# Shaping a minibinder against a phage protein

The target is a phage protein: MKKIPLTAVPNQAISFNAGSSYWKIRLYQNMDMMNADISRDGVIVCHGVRCFGGIPLLQYSRQYRPDYGNFVFDRDADWTLFGDGINLFYLDGAEFAEYQALATRKE

The starting binder: GELARLELVSIERRGDTWYVRLRAVDSGREVTLAITPNSKATLEVEDEDGKNEIVYEVQDPNPERIARAIAKYATKQRVRIRVEQQ

Co-folded model of the target and the binder:
Amino acid sequence: MKKIPLTAVPNQAISFNAGSSYWKIRLYQNMDMMNADISRDGVIVCHGVRCFGGIPLLQYSRQYRPDYGNFVFDRDADWTLFGDGINLFYLDGAEFAEYQALATRKE
Amino acid sequence: GELARLELVSIERRGDTWYVRLRAVDSGREVTLAITPNSKATLEVEDEDGKNEIVYEVQDPNPERIARAIAKYATKQRVRIRVEQQ
């Protein structure tokens, strides 16, 4: 599980290698909530996903497979607290599978 | 630009332009970045192992936010910085 470093600004993009992919995540404020646009190896996999804590960001995409991994905020995203209490994590395919299994058991 | 750990010397505003002056910790070399509204700052960051390079991109109508983001990112990590005005 890898912590993605963020800064306290309302609009940023972060690009990095994780797993076997090159990811780009754009985070931006939309009204009272933060949204994410995410691409993998230059191919867009999601647009405008709302960044709720505990909810994986990558869903509802023909360009996404769970073995690519996923991204999860530990709390609802609030840009004023990036680097101070709110974290974004990358989970690889195996870690994400375990995460989903644990979430299903708690329900 | 060259990959370096930087320290903040000053942030100054003249009109709509914000100037961020940075000094490379190891060499003492200084650079001044001019940041205008809607400028795009790109910071290429390398970890200690030279792996997992991260690229930060910040663009905002408020040049002060860009300037302060550069100061925060640049002073914590080894970075290469590029600013595109407009």

All structures and outcomes here are computed predictions, and none has been checked by experiment.

## The pairing strand and its surroundings

The first mutant changes E to I at position 53 and E to I at position 57, both on the binder's fifth strand. E53 grazes target S15 and F16, while E57 rests against target A13, shares a backbone hydrogen bond with it, and forms a salt bridge with target K24. The binder's predicted grip is loosened. No reliable bound structure emerges, and the cost cannot be assigned to either mutation alone.

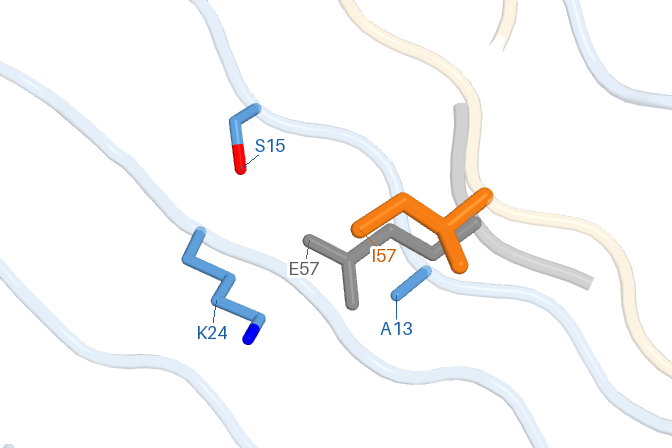
E to I at position 57 near target A13, S15 and K24, with the old side chain gray, the new one orange and target residues blue. Each close-up shows one of several predicted models, with close polar atoms joined by dashes; the text goes by what most predictions agree on, which may be fewer bonds.

Next comes E to G at position 57 alone, removing the side chain that reaches target K24. The prediction is a large regression from the running best, which is still the starting binder. The mutant cannot be placed with confidence, but glycine may both forfeit the salt bridge and make the strand too flexible.

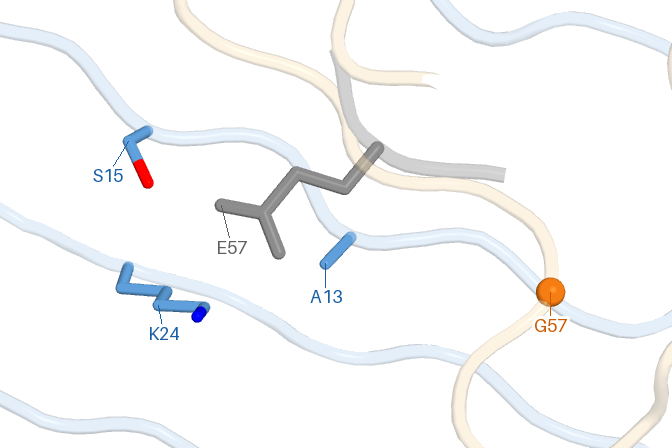
E to G at position 57, laid onto the earlier pose beside target A13, S15 and K24.

If the same glutamate beside target A13 and K24 were instead changed from E to V at position 57, binding would probably be severely compromised. Its position on the target is again uncertain. Valine generally suits strands, so the loss of glutamate's charge or reach is a likelier common cause than flexibility.

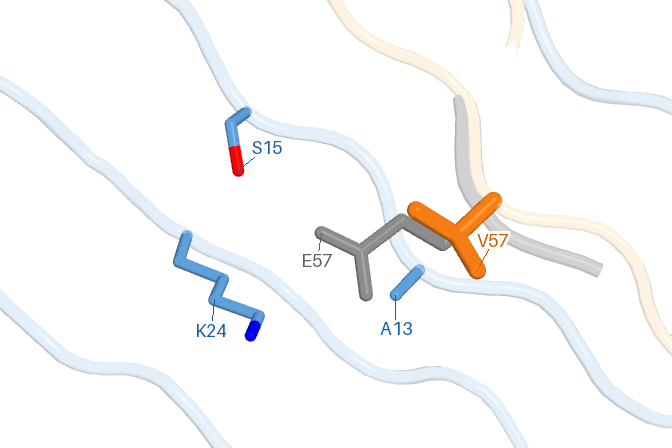
E to V at position 57, with target A13, S15 and K24.

On the binder's first helix, K72 has no steady contact with the target. With K to Y at position 72, the modelled hold loosens. No dependable complex results, and the contacts do not explain the loss.

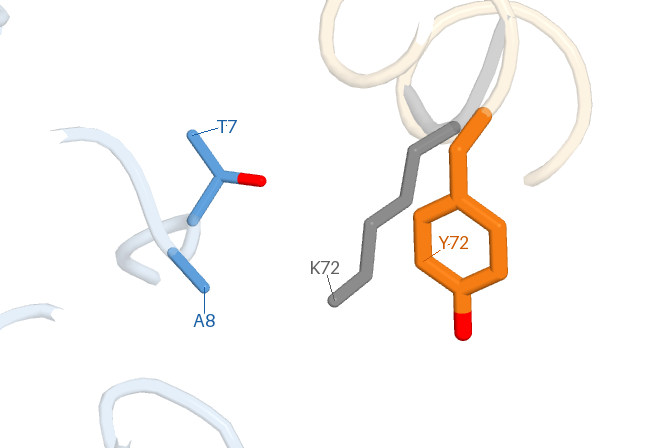
K to Y at position 72, overlaid on the earlier pose near target T7 and A8.

Back on the fifth strand, N to S at position 52 comes with V to T at position 58. N52 brushes target K2 and N17, and V58 brushes target N11. This mutant's predicted binding is badly impaired, with no clear docking arrangement. A more polar side chain at 58 could be responsible, though the two mutations are not separated.

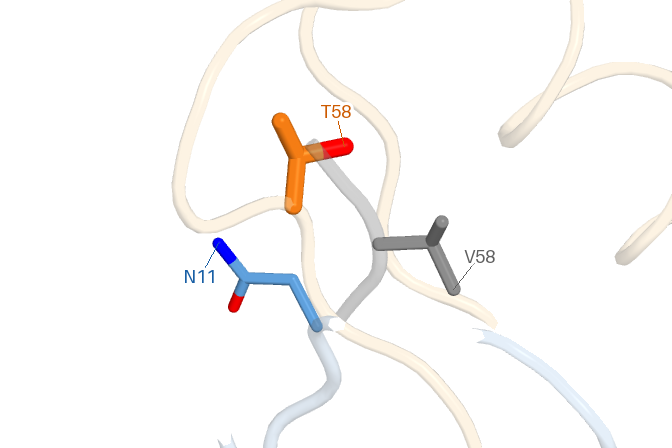
V to T at position 58, laid onto the earlier pose beside target N11.

Another pair is I to V at position 11, on the first strand with no steady target contact, and Q to E at position 59, in a loop that skims target N11. The binder bearing both is expected to engage the target about as tightly as the running best does. The new residues stay just as peripheral, which probably explains the tolerance, and neither is carried forward.

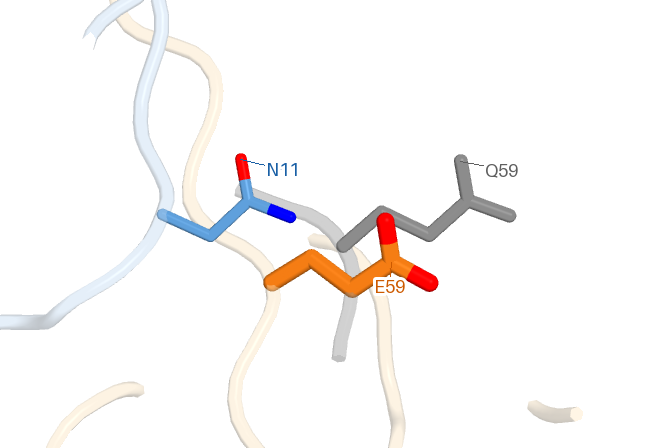
Q to E at position 59, with target N11.

The binder is next altered by I to E at position 54, where the fifth strand's isoleucine lies against target P5. Its predicted grip is thereby greatly loosened. There is no trustworthy structure to inspect, but a charged group is probably a poor partner for proline's nonpolar ring.

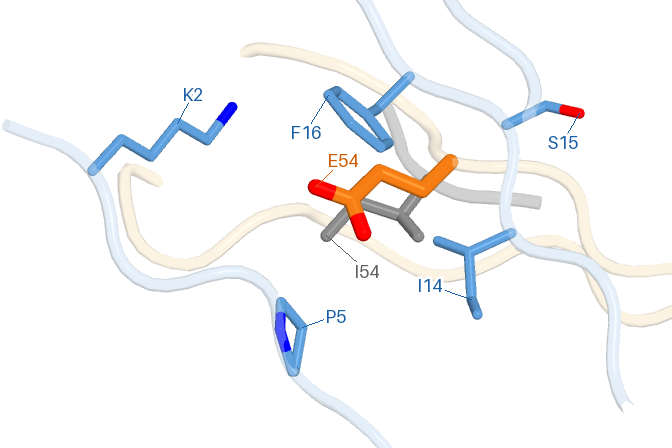
I to E at position 54, overlaid on the earlier pose with target K2, P5, I14, S15 and F16.

D to H at position 60 replaces a loop residue that only grazes target P10. The computed result is a steep drop from the running best, without a well-defined complex. So slight a contact does not explain this, although aspartate may help hold the loop in shape.

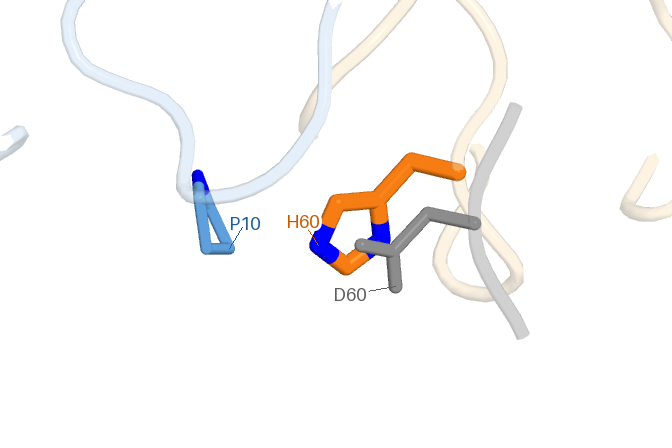
D to H at position 60, with target P10.

E to Y at position 57 replaces the partner of target A13 and K24, while R to E at position 65 replaces a helix residue that leans on target P10. If both were made, binding would probably be far weaker. The mutant has no convincing placement. Losing E57 fits the earlier results, but the charge reversal at 65 may contribute too.

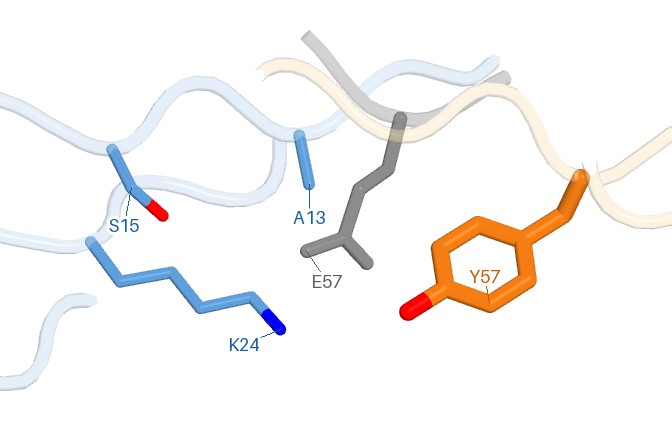
E to Y at position 57, laid onto the earlier pose with target A13, S15 and K24.

## Around the target's P5 to P10 loop

The binder's helix residue Y73 lies against target T7 and hydrogen bonds to its backbone. With Y to R at position 73, the predicted hold tightens greatly, and this mutant becomes the running best. R73 settles against target P5, which binder Y56 stops pressing on. Binder D49 also gains a salt bridge with target K2, and binder N52 a hydrogen bond to the backbone of target N17. Arginine's long, flexible chain may fit this loop better than a rigid ring, letting the wider interface adjust.

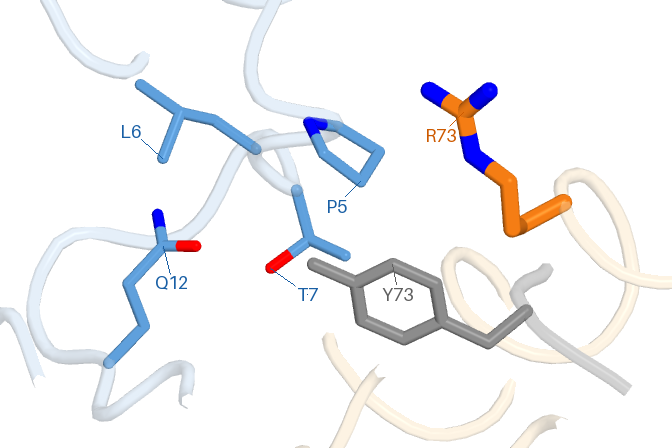
Y to R at position 73, with target P5, L6, T7 and Q12.

Building on R73, the next mutant carries N to D at position 52 and Y to S at position 56, both on the fifth strand. N52 touches and hydrogen bonds to target N17, while Y56 contacts target T7 and I14 and hydrogen bonds to the backbone of target P5. Predicted binding is improved, and both mutations join the running best.

D52 and S56 make only glancing contacts, but binder I54 now meets target F16, and binder V58 meets target T7 and V9. In exchange, I54 leaves target I14, and the salt bridges from binder D49 and E57 to target K2 and K24 disappear, so the E57 bridge seems dispensable here. Removing the bulky tyrosine may let the strand sit more snugly, though neither mutation can take the credit alone.

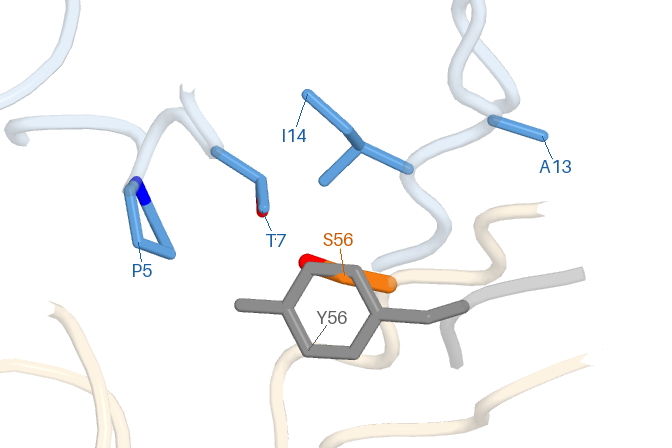
Y to S at position 56, with target P5, T7, A13 and I14.

R to L at position 65 replaces a helix arginine that now lies across target V9, P10 and W79. The binder bearing it is predicted to engage the target about as tightly as the running best does, so R65 stays. Leucine keeps all those partners, although binder V58 loses target Q12. This patch appears to need a stretch of hydrocarbon more than a positive charge.

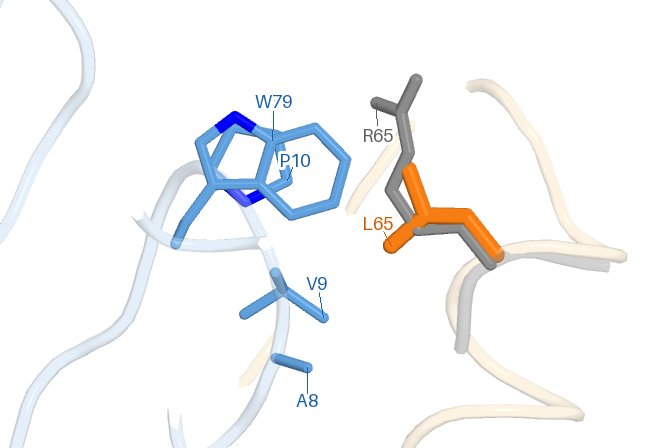
R to L at position 65, with target A8, V9, P10 and W79.

The binder is then altered by R to V at position 73, where arginine contacts target P5 and T7 and hydrogen bonds to T7. Its modelled grip slackens. Valine retains only the packing against T7. New contacts from binder V45, E48 and A69 to target P5, K3 and A8, respectively, apparently fail to make up for arginine's reach and hydrogen bond.

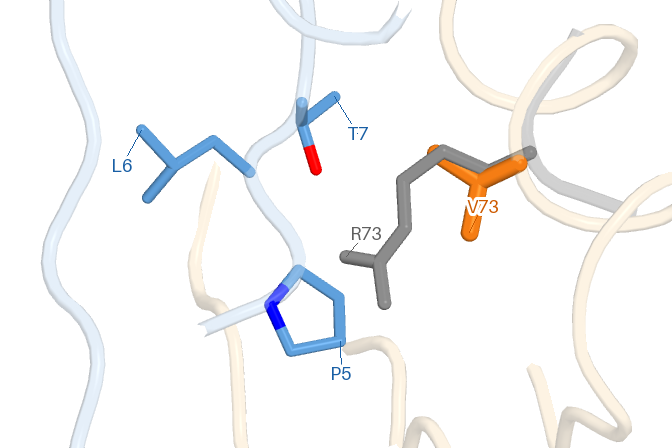
R to V at position 73, with target P5, L6 and T7.

R to A at position 73 trims the same partner of target P5 and T7 to a methyl group. This is a large predicted regression from the running best. Alanine makes no lasting target contact, suggesting that the side chain here has to be long enough to reach the loop.

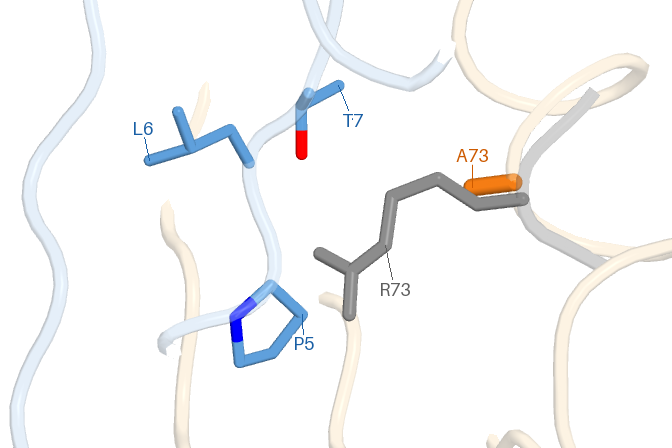
R to A at position 73, with target P5, L6 and T7.

## The target surfaces around I14 and W79

Binder S56 lightly touches target P5, T7, A13 and I14. If it were changed from S to A at position 56, binding would probably suffer greatly. Alanine still brushes all but P5, so the contacts do little to explain the size of the loss. Serine's hydroxyl may support the local geometry or interact with water.

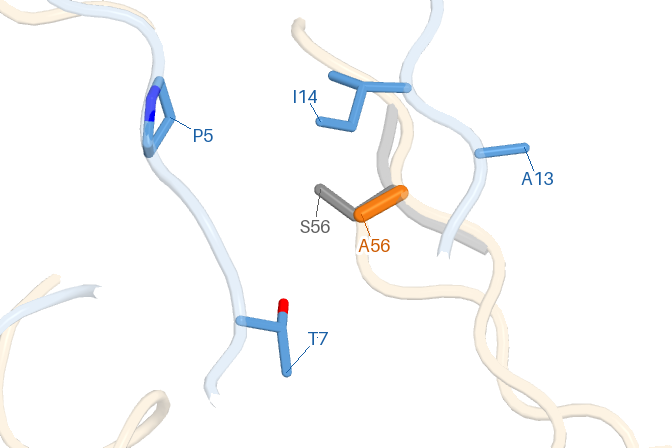
S to A at position 56, with target P5, T7, A13 and I14.

Nearby on the strand, binder I54 nestles against target P5 and F16. With I to L at position 54, the computed hold loosens. Leucine keeps both partners and adds target I14, but binder K72 loses a hydrogen bond to the backbone of target F82, and binder R73 leaves target P5. The different branching may shift the binder enough to disturb its helix contacts.

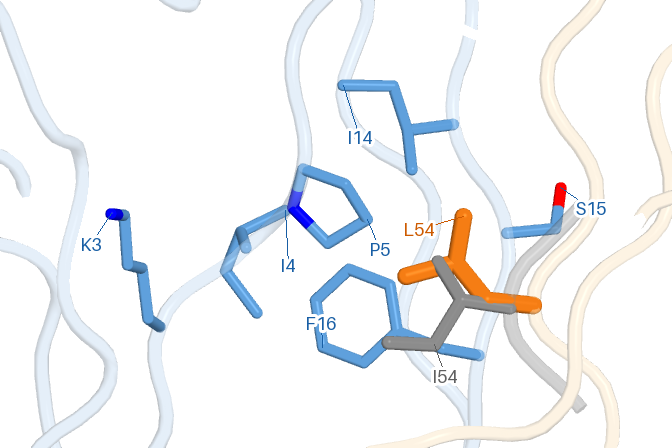
I to L at position 54, with target K3, I4, P5, I14, S15 and F16.

R to E at position 65, now on its own, changes the residue covering target V9, P10 and W79. Predicted binding is severely impaired. Glutamate only skims V9 and W79, and binder V58 loses target Q12. Since leucine also loses that Q12 contact without penalty, the likelier cause is a short, charged side chain facing a nonpolar patch.

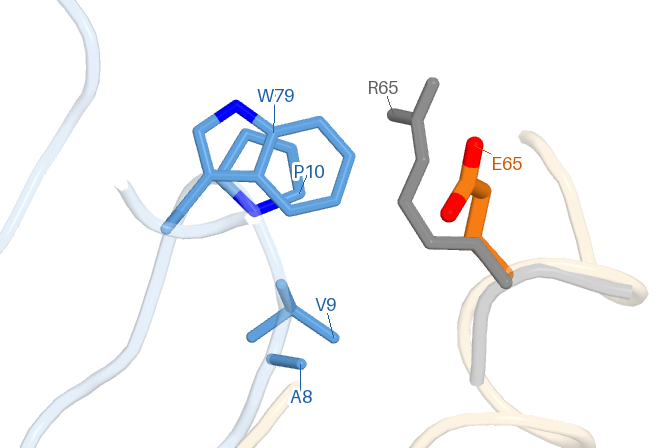
R to E at position 65, with target A8, V9, P10 and W79.

## The interface as a whole

The overall best design carries N to D at position 52, Y to S at position 56 and Y to R at position 73, and is predicted to bind far better than the start.

Its sequence: GELARLELVSIERRGDTWYVRLRAVDSGREVTLAITPNSKATLEVEDEDGKDEIVSEVQDPNPERIARAIAKRATKQRVRIRVEQQ

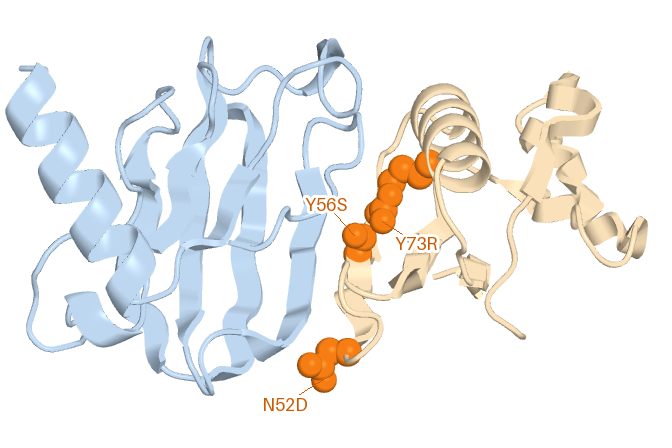
The whole final complex, with the target pale blue, the binder pale orange and side chains that differ from the start as orange spheres.

The predictions favor a binder that pairs a strand with the target and lays a helix alongside. In this confidently modelled interface, binder V55 and E57 form backbone hydrogen bonds with target S15 and A13. Nonpolar side chains flank them, with binder I54 on target P5 and F16, and binder V58 on target T7, V9 and Q12. Position 54 favors isoleucine over even leucine. Position 56 favors serine over alanine, and position 57 favors glutamate, at least in the starting binder.

On the helix, position 65 favors arginine or leucine to cover target V9, P10 and W79, and position 73 favors arginine to span target P5 and T7. Polar contacts complete the interface: binder K72 reaches target D84 and the F82 backbone, binder K76 the backbone of target G83, and the binder's loop residue D47 target K2.

The predictions argue against glutamate at binder positions 54 or 65, short side chains at 73, tyrosine at 72 and histidine at 60. They also favor caution with lightly contacting residues such as binder S56 and D60, where a single mutation can cost far more than the contacts suggest.